# CheW Binder Design: Worked Problems in Interface Chemistry

Target: the chemotaxis protein CheW from Photobacterium, MKPEKIEDANSANEQIQWVTFNLENEIYGINVMDIQEVLRLSEIADVPGAPDFVMGIINLRGKVVTVIDTRKCFNLDSATITDNSRIMIVESADNVLGLLVDSVAEVIYLNRSQIDRAPKVGADENTMLIEGVAKLDDNIIILCNIENLLAKDEYKELTNLE

Starting binder, the first current lead: SMSTYEQILEALEKLKEKRGLEAPKNREFYEKMLKWAEEYKDNEEILEEIKEVVQIALENDDEILIEIGINKMENIVKRAQ

Predicted starting complex, target first:
């Protein structure tokens, strides 16, 4: 007899790897599979007329990549550039974006059971930027749904900048 | 011209020269990518993923990329099983 797959239970206990990064005094995480690479800060070319959440563009191996001020996605004050600043190259909804963050820290492993889902009051569940929170040691980690980093109209603004 | 498998081996040798194998995570990265390249030698999609992960680690200095690369490939090969 072949046991029936217990995929729902196994999926709930399956570990997902997150890359953590910092914005101000908070720790955030995104799914490791959404990250293409992490760059040290280089010159970001200004784009006249770009929305205020756009830092500019960079040239990544011949490709133009738009760099986003990630702090503004979370309604924080604009970043102060330091030697710890990084650009996380991510894939979101078939878009490749650069996320300017204060620093990148580590890879962590979380089961679904370790994640407390964010409240859904006032927002559609499928459009929430914050997927949930996890407690690791004495830290709260804010887990992000990278597909909702920007509002739909903001994604349209990026496409129009091409 | 070089196959994707041969390109991975060449990139891994360059990475070993650049980062060394003394750090446990660098050794883990090297050994796992080499093992997966051999195991999936006939799977061009997986070989291209290994090549990309190794190339990114070679082109950048940040040690987090070693950790990211290991974890991405672990997920990719797990799904192939």
């Amino acid at each position: 007899m072949k046991p029936e797959k217990i995929e729902d239970a196994n999926s709930a206990n399956e570990q997902i790897q997150w890359v953590t990064f910092n914005l101000e005094n908070e720790i955030y995480g995104i799914n490791v599979m959404d990250i293409q690479e992490v760059l040290r800060l280089s010159e970001i070319a200004d784009v006249p007329g770009a929305p205020d959440f756009v830092m500019g563009i960079i040239n990544l191996r011949g490709k133009v990549v738009t760099v986003i001020d990630t702090r503004k996605c979370f309604n924080l004050d604009s970043a102060t550039i330091t030697d710890n600043s990084r650009i996380m190259i991510v894939e979101s909804a078939d878009n490749v974006l650069g996320l300017l963050v204060d620093s990148v820290a580590e890879v962590i492993y979380l089961n679904r059971s370790q994640i407390d889902r964010a409240p859904k009051v006032g927002a559609d569940e499928n459009t929430m930027l914050i997927e949930g929170v996890a407690k690791l040691d004495d830290n709260i980690i804010i887990l992000c749904n990278i597909e909702n980093l920007l509002a739909k109209d903001e994604y349209k603004e990026l496409t129009n900048l091409e | 011209s070089m196959s994707t498998y041969e390109q991975i081996l060449e990139a891994l040798e360059k990475l070993k020269e650049k980062r060394g194998l003394e750090a446990p995570k660098n050794r883990e990265f090297y050994e796992k990518m080499l093992k997966w390249a051999e195991e999936y030698k006939d799977n061009e999609e997986i070989l291209e993923e290994i090549k990309e992960v190794v190339q990114i680690a070679l082109e950048n200095d940040d040690e987090i990329l070693i950790e990211i690369g290991i974890n991405k490939m672990e997920n990719i090969v797990k799904r192939a099983q």

All structures here are computed models, and whether each change strengthens or weakens binding is likewise a computed prediction that no measurement has confirmed.

## 1. E67D, N71S, N75K

Problem: Three residues on the binder's helix 4 change. Glu67 packs on target Val107. Asn71 packs on Gln17, Val32 and Val107 and hydrogen-bonds to Tyr109. Asn75 hydrogen-bonds to Gln17 and packs on Met33. Which direction is binding predicted to move with E67D, N71S and N75K?

Solution: Downward, by a large margin. Asp67 still packs on Val107, and Ser71 keeps its hydrogen bond to Tyr109 but loses Val107. Lys75 keeps Met33 but not the hydrogen bond to Gln17. A likely contributor is the small size of serine, which covers less of the target than asparagine. The current lead stays.

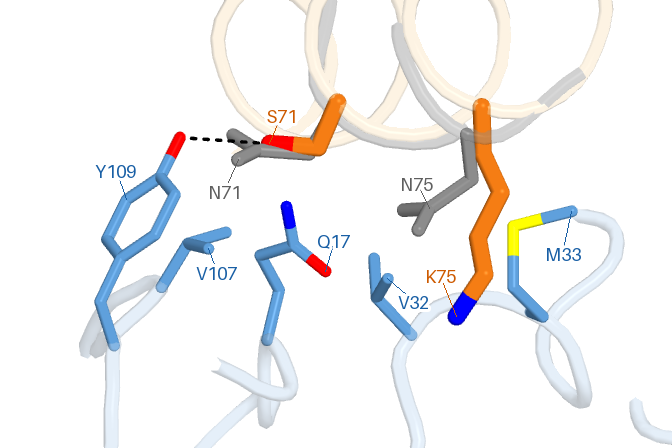
Close-up of N71S and N75K, with the old side chains gray, the new ones orange and target residues Gln17, Val32, Met33, Val107 and Tyr109 blue. These views use one predicted model apiece and draw its polar contacts as dashes; the description keeps to bonds found in a majority of the models.

## 2. E67A, E74D

Problem: Glu67 of the binder packs on target Val107, while Glu74, further along helix 4, only grazes Tyr109. Is the E67A, E74D mutant a predicted improvement over the current lead?

Solution: No, it is predicted to be a large step backward. Ala67 still packs on Val107, and Asp74 has no steady contact. Elsewhere, binder Asn60 gains a hydrogen bond to the backbone of Val38, while Lys78 loses its salt bridge with target Glu14. These modest shifts don't explain so large a drop. The current lead is kept.

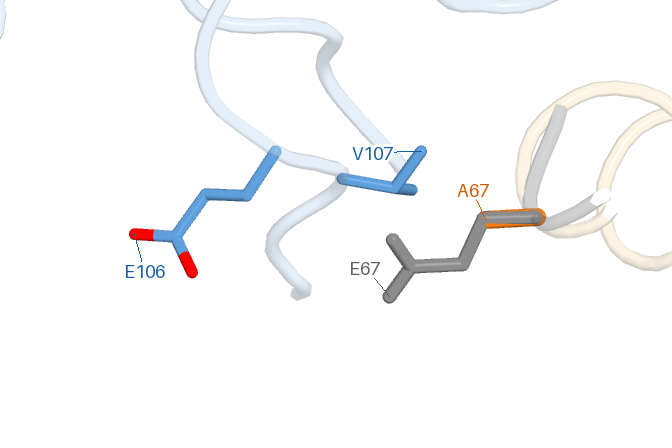
Close-up of E67A beside target residues Glu106 and Val107.

## 3. I56V, D62Q

Problem: Ile56, on the binder's helix 3, packs on target Glu37. Asp62, in the loop before helix 4, forms a salt bridge with Arg86. How do I56V and D62Q change the predicted affinity for CheW?

Solution: They probably lower it, and by a lot. The model doesn't settle on a reliable placement for this mutant, so its new contacts can't be read. One plausible reason is charge: glutamine is neutral and cannot form a salt bridge with Arg86. The two changes come together, so neither can be blamed alone. The current lead stands.

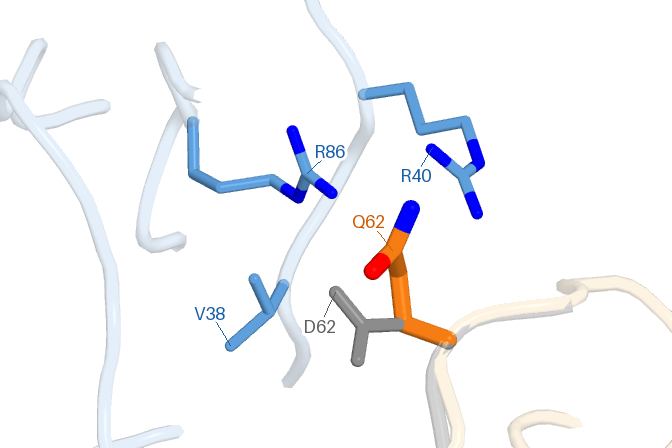
Close-up of D62Q, laid onto the earlier design's pose, near target residues Val38, Arg40 and Arg86.

## 4. L65I, I68V

Problem: Leu65 of the binder packs on target Glu37 and Val38, and Ile68 packs on Val19 and Val32. Both sit on helix 4. After L65I and I68V, is binding to CheW predicted to go down?

Solution: No, it is predicted to stay about level. Ile65 keeps Glu37 but loses Val38. Val68 keeps Val32 and exchanges Val19 for Ile35. Binder Asn60 gains hydrogen bonds to Glu37 and to the backbone of Val38, while Lys78 loses its salt bridge with Glu14. Both swaps replace one hydrophobic side chain with another, which may be why little changes. Without a gain, the mutant isn't carried forward.

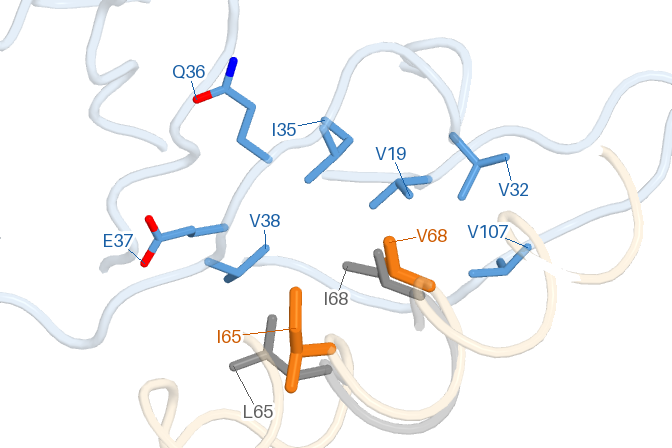
Close-up of L65I and I68V with target residues Val19, Val32, Ile35, Gln36, Glu37, Val38 and Val107.

## 5. E67V, N71L

Problem: In the current lead, binder Glu67 packs on target Val107. Asn71 packs on Gln17, Val32 and Val107 and hydrogen-bonds to Tyr109. Which direction is binding predicted to move with E67V and N71L?

Solution: Downward, and far. Val67 still packs on Val107. Leu71 packs on Gln17 and Tyr109 but gives up Val32, Val107 and the hydrogen bond. Nearby, Ile64 trades Val38 and Val104 for Val107. The contacts don't show which of the two changes does the damage. The current lead remains.

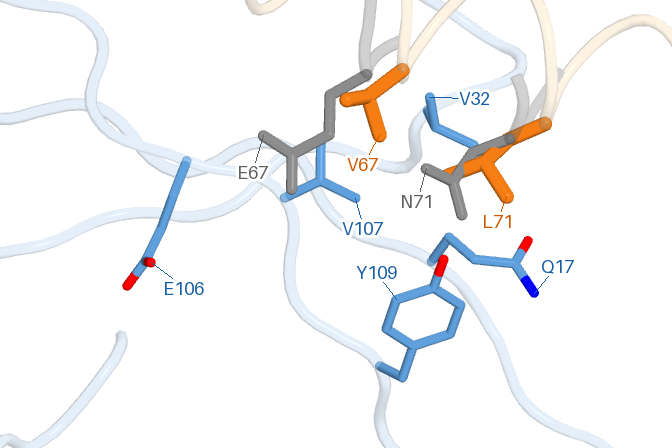
Close-up of E67V and N71L with target residues Gln17, Val32, Glu106, Val107 and Tyr109.

## 6. D62E, N71L, M73A

Problem: Asp62 of the binder forms a salt bridge with target Arg86. Asn71 packs on Gln17, Val32 and Val107 and hydrogen-bonds to Tyr109. Met73 has no steady contact with the target. Is the D62E, N71L, M73A mutant a predicted improvement over the current lead?

Solution: Yes, a predicted improvement. Glu62 now packs on and forms salt bridges with both Arg40 and Arg86. Leu71 packs on Gln17 and Val32, and Ala73 still touches nothing steadily. The longer glutamate side chain may help by bringing its negative charge to two arginines, though the three changes can't be separated. This mutant becomes the current lead.

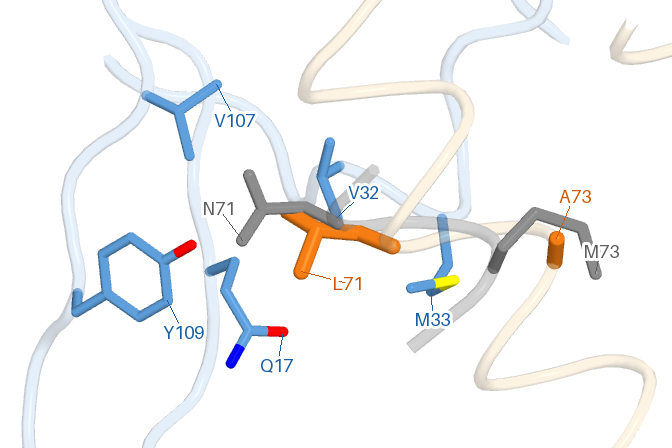
Close-up of N71L and M73A with target residues Gln17, Val32, Met33, Val107 and Tyr109.

## 7. E59S, I68L

Problem: Glu59, on the binder's helix 3, forms a salt bridge with target Arg61. Ile68 packs on Val19 and Val32. How do E59S and I68L change the predicted affinity for CheW?

Solution: They probably lower it. Ser59 only brushes Glu37, and Leu68 keeps Val32 but loses Val19. Binder Asp61 picks up a salt bridge with Arg40, yet Asn60 loses its hydrogen bond to Glu37. The likely reason is that serine carries no charge to pair with Arg61. The current lead is unchanged.

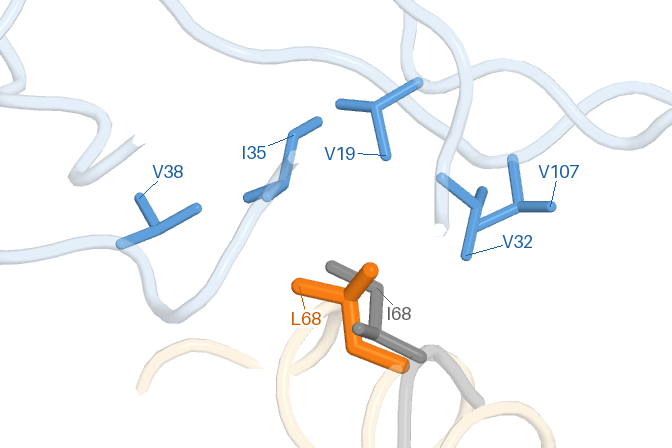
Close-up of I68L with target residues Val19, Val32, Ile35, Val38 and Val107.

## 8. E62D, E67L, N75G

Problem: In the current lead, binder Glu62 packs on and salt-bridges target Arg40 and Arg86. Glu67 packs on Val107 and hydrogen-bonds to Tyr109, and Asn75 packs on Met33. After E62D, E67L and N75G, is binding to CheW predicted to go down?

Solution: Yes, it is predicted to go down, and steeply. No trustworthy placement emerges, so the new contacts are unknown. Leucine's side chain cannot hydrogen-bond to Tyr109 as glutamate does, which may be part of the loss. The current lead holds.

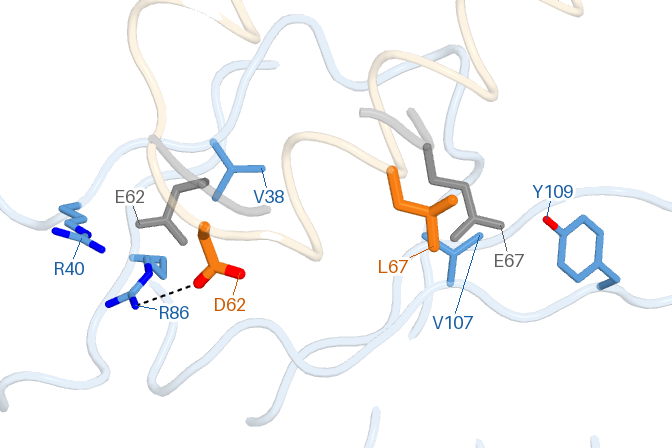
Close-up of E62D and E67L with target residues Val38, Arg40, Arg86, Val107 and Tyr109.

## 9. E59K, E62D

Problem: Binder Glu59 forms a salt bridge with target Arg61, and Glu62 packs on and salt-bridges Arg40 and Arg86. Which direction is binding predicted to move with E59K and E62D?

Solution: Downward, by a wide margin. The model again gives no dependable pose. The likely reason is charge: Lys59 would set a positive side chain against the positive Arg61. The part played by E62D can't be separated out. The current lead carries on.

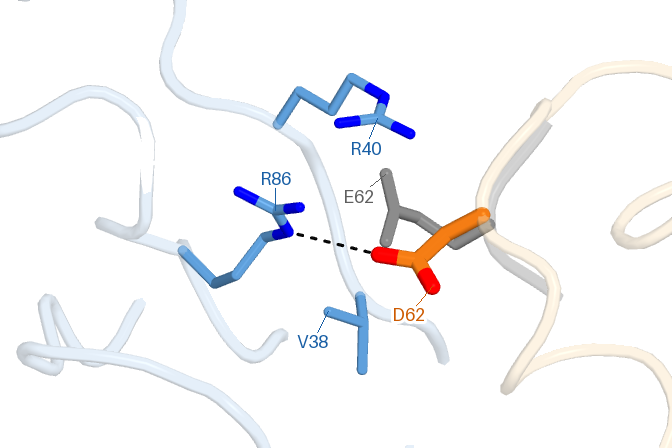
Close-up of E62D with target residues Val38, Arg40 and Arg86.

## 10. E67K, I68F

Problem: These neighbors sit on the binder's helix 4. Glu67 packs on target Val107 and hydrogen-bonds to Tyr109, while Ile68 packs on Val19 and Val32. Is the E67K, I68F mutant a predicted improvement over the current lead?

Solution: No, it is predicted to be a large step backward, with no pose the model trusts. Phenylalanine is bulkier than isoleucine and may not fit against the two valines, though E67K could equally be at fault. The current lead survives.

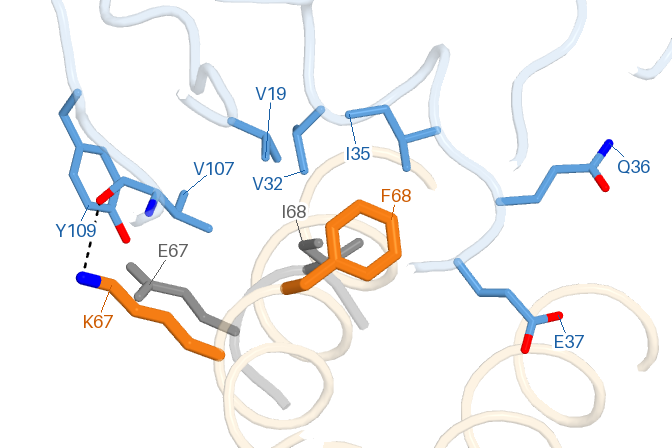
Close-up of E67K and I68F with target residues Val19, Val32, Ile35, Gln36, Glu37, Val107 and Tyr109.

## 11. I56V, N60H, I68V

Problem: Binder Ile56 packs on target Glu37. Asn60, in the loop, hydrogen-bonds to Glu37 and to the backbone of Val38. Ile68 packs on Val19 and Val32. How do I56V, N60H and I68V change the predicted affinity for CheW?

Solution: They probably lower it. Val56 still packs on Glu37. His60 keeps the hydrogen bond to Glu37 and packs on Glu37 and Leu39, but loses the one to Val38's backbone. Val68 retains only Val32. Elsewhere, Glu67 loses its hydrogen bond to Tyr109. The thinner set of hydrogen bonds may explain the drop. The current lead stays in place.

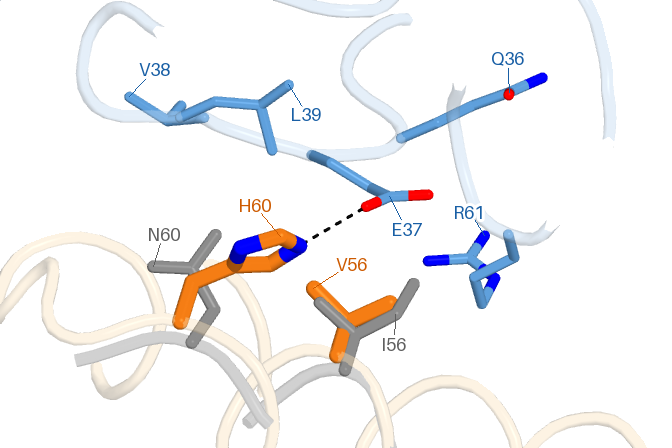
Close-up of I56V and N60H with target residues Gln36, Glu37, Val38, Leu39 and Arg61.

## 12. E62F, I64R, I68E

Problem: Binder Glu62 packs on and salt-bridges target Arg40 and Arg86. Ile64 packs on Val38, Glu106 and Val107, and Ile68 on Val19 and Val32. After E62F, I64R and I68E, is binding to CheW predicted to go down?

Solution: Yes, far down, and the model finds no convincing pose. A probable reason is polarity: Glu68 would press a charged group against hydrophobic valines. The current lead is retained.

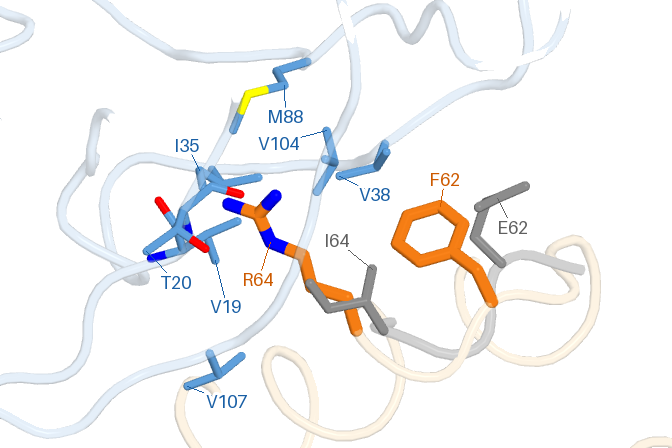
Close-up of E62F and I64R, laid onto the earlier design's pose, with target residues Val19, Thr20, Ile35, Val38, Met88, Val104 and Val107.

## 13. K72Y, N75Q

Problem: Lys72, on the binder's helix 4, hydrogen-bonds to the backbone of target Met33 and Ile35. Asn75 packs on Met33. Which direction is binding predicted to move with K72Y and N75Q?

Solution: Downward, by a large margin, with no reliable pose to inspect. Tyrosine is a bulky, rigid ring where a slim, flexible lysine sat, and that may cost the backbone contacts. N75Q may matter too. The current lead persists.

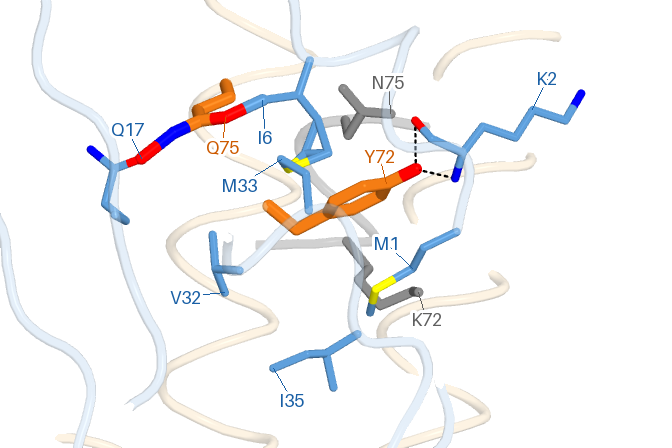
Close-up of K72Y and N75Q with target residues Met1, Lys2, Ile6, Gln17, Val32, Met33 and Ile35.

## 14. E59P, E62D, E67S

Problem: Three binder glutamates change. Glu59 salt-bridges target Arg61, Glu62 packs on and salt-bridges Arg40 and Arg86, and Glu67 packs on Val107 and hydrogen-bonds to Tyr109. Is the E59P, E62D, E67S mutant a predicted improvement over the current lead?

Solution: No, a large step backward is predicted, and the pose is uncertain. Proline has no charge to offer Arg61, a likely part of the loss. The current lead is still the one to beat.

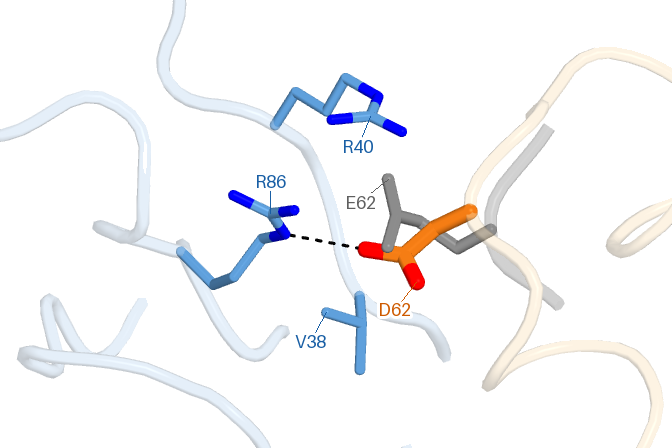
Close-up of E62D in this mutant, with target residues Val38, Arg40 and Arg86.

## 15. E59I, E62L, I64L

Problem: Binder Glu59 salt-bridges target Arg61. Glu62 packs on and salt-bridges Arg40 and Arg86. Ile64 packs on Val38, Glu106 and Val107. How do E59I, E62L and I64L change the predicted affinity for CheW?

Solution: They probably lower it. Ile59 hardly reaches Arg61, Leu62 packs on Val38 and Arg40, and Leu64 keeps only Glu106. Binder Asp61 gains a salt bridge with Arg40. The likely reason is that two negative charges facing arginines are gone. The current lead doesn't change.

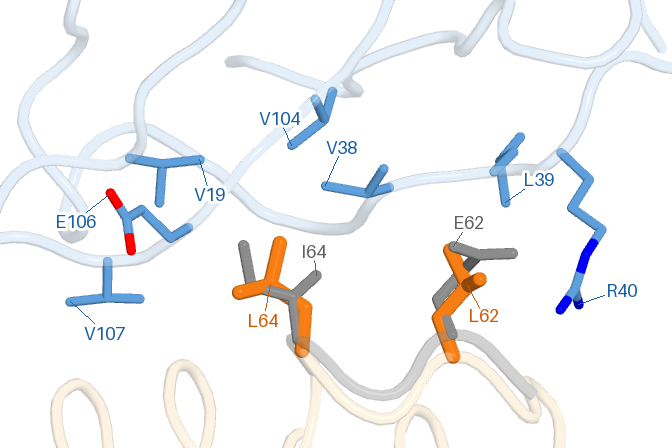
Close-up of E62L and I64L with target residues Val19, Val38, Leu39, Arg40, Val104, Glu106 and Val107.

## 16. L15I, L65T

Problem: Leu15, on the binder's helix 1, has no steady contact with the target. Leu65 packs on target Glu37. After L15I and L65T, is binding to CheW predicted to go down?

Solution: No, it is predicted to go up instead. Ile15 still touches nothing steadily. Thr65 packs on Glu37 and adds a hydrogen bond to the backbone of Val38. Leu71 gains Val107, while Glu62 loses Arg86 but keeps Arg40. Threonine's polar hydroxyl, which leucine lacks, probably helps, though L15I isn't tested apart. This mutant is the new current lead.

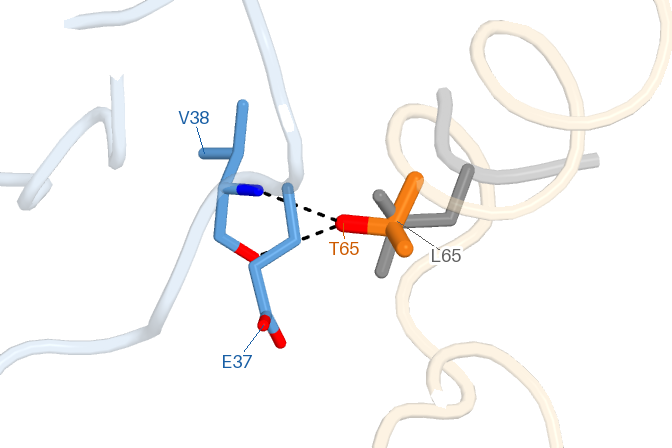
Close-up of L65T with target residues Glu37 and Val38.

## 17. I68V, K72P, R79Y

Problem: Binder Ile68 packs on target Val19 and Val32. Lys72 packs on Met33 and Ile35 and hydrogen-bonds to the backbone of Ile35. Arg79 has no steady contact. Which direction is binding predicted to move with I68V, K72P and R79Y?

Solution: Downward, and far, with no pose to rely on. Proline's side chain cannot hydrogen-bond to Ile35's backbone, which is a likely contributor. The current lead stays.

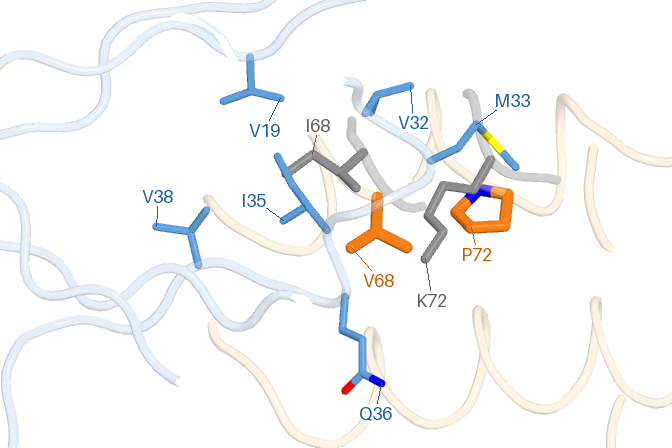
Close-up of I68V and K72P, laid onto the earlier design's pose, with target residues Val19, Val32, Met33, Ile35, Gln36 and Val38.

## 18. I56M, I68V, I76D

Problem: Binder Ile56 packs on target Gln36 and Glu37, Ile68 packs on Val19 and Val32, and Ile76 just grazes Met33. Is the I56M, I68V, I76D mutant a predicted improvement over the current lead?

Solution: No, it is predicted to be a large step backward. Met56 scarcely meets Glu37, Val68 shifts to Ile35 and Val38, and Asp76 has no steady contact. Binder Asp61 and Glu62 gain salt bridges with Arg40 and Arg86, so the contacts don't fully explain the fall. The current lead is not replaced.

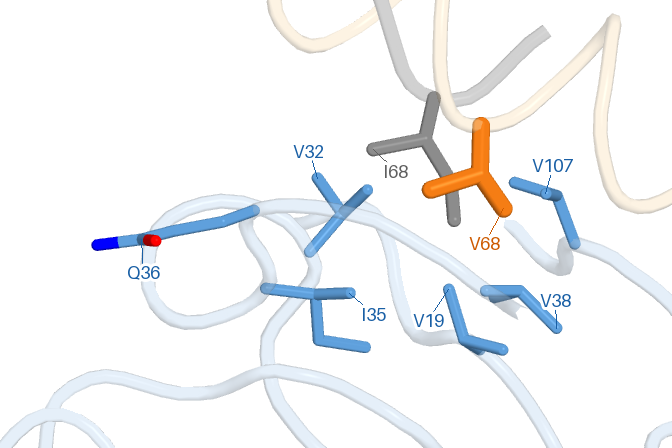
Close-up of I68V with target residues Val19, Val32, Ile35, Gln36, Val38 and Val107.

## The best design

The best design is the L15I, L65T mutant, which also carries D62E, N71L and M73A. It is predicted to bind far better than the starting binder, and its modelled interface is confident.

Final binder: SMSTYEQILEALEKIKEKRGLEAPKNREFYEKMLKWAEEYKDNEEILEEIKEVVQIALENDEEITIEIGILKAENIVKRAQ

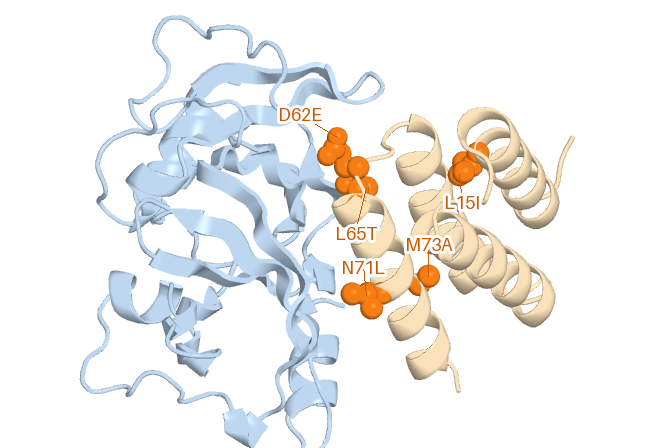
The whole final complex, target pale blue and binder pale orange, with the side chains that differ from the start as orange spheres.

## What CheW wants from a binder

The predictions favor negative charge facing the target's arginines. Glu59 meets Arg61, and every replacement tried there (serine, lysine, proline, isoleucine) sits in a weaker mutant. At 62, glutamate arrives with a gain, while mutants with aspartate, phenylalanine or leucine in its place all fall back.

They also favor a hydrophobic strip on helix 4. Ile64 and Ile68 cover Val38, Val19 and Val32, and Leu71 adds Gln17, Val32 and Val107. Valine at 68 is level once and worse in three other combinations, so isoleucine is the safer choice. Leucine at 71 appears in one loss and one gain, so its benefit depends on its partners or remains unproven.

Polar side chains finish the edges. Thr65 and Asn60 reach the backbone of Val38, and Lys72 reaches that of Ile35. Glu67 packs on Val107, and all six replacements tried there belong to much weaker mutants. Asn75, near Gln17 and Met33, shows the same pattern with three.

What to avoid, on these predictions, is positive charge near Arg61, charge against the valines, and bulk or proline at 72. Most changes were made in groups, so these are leanings for each position, not proofs.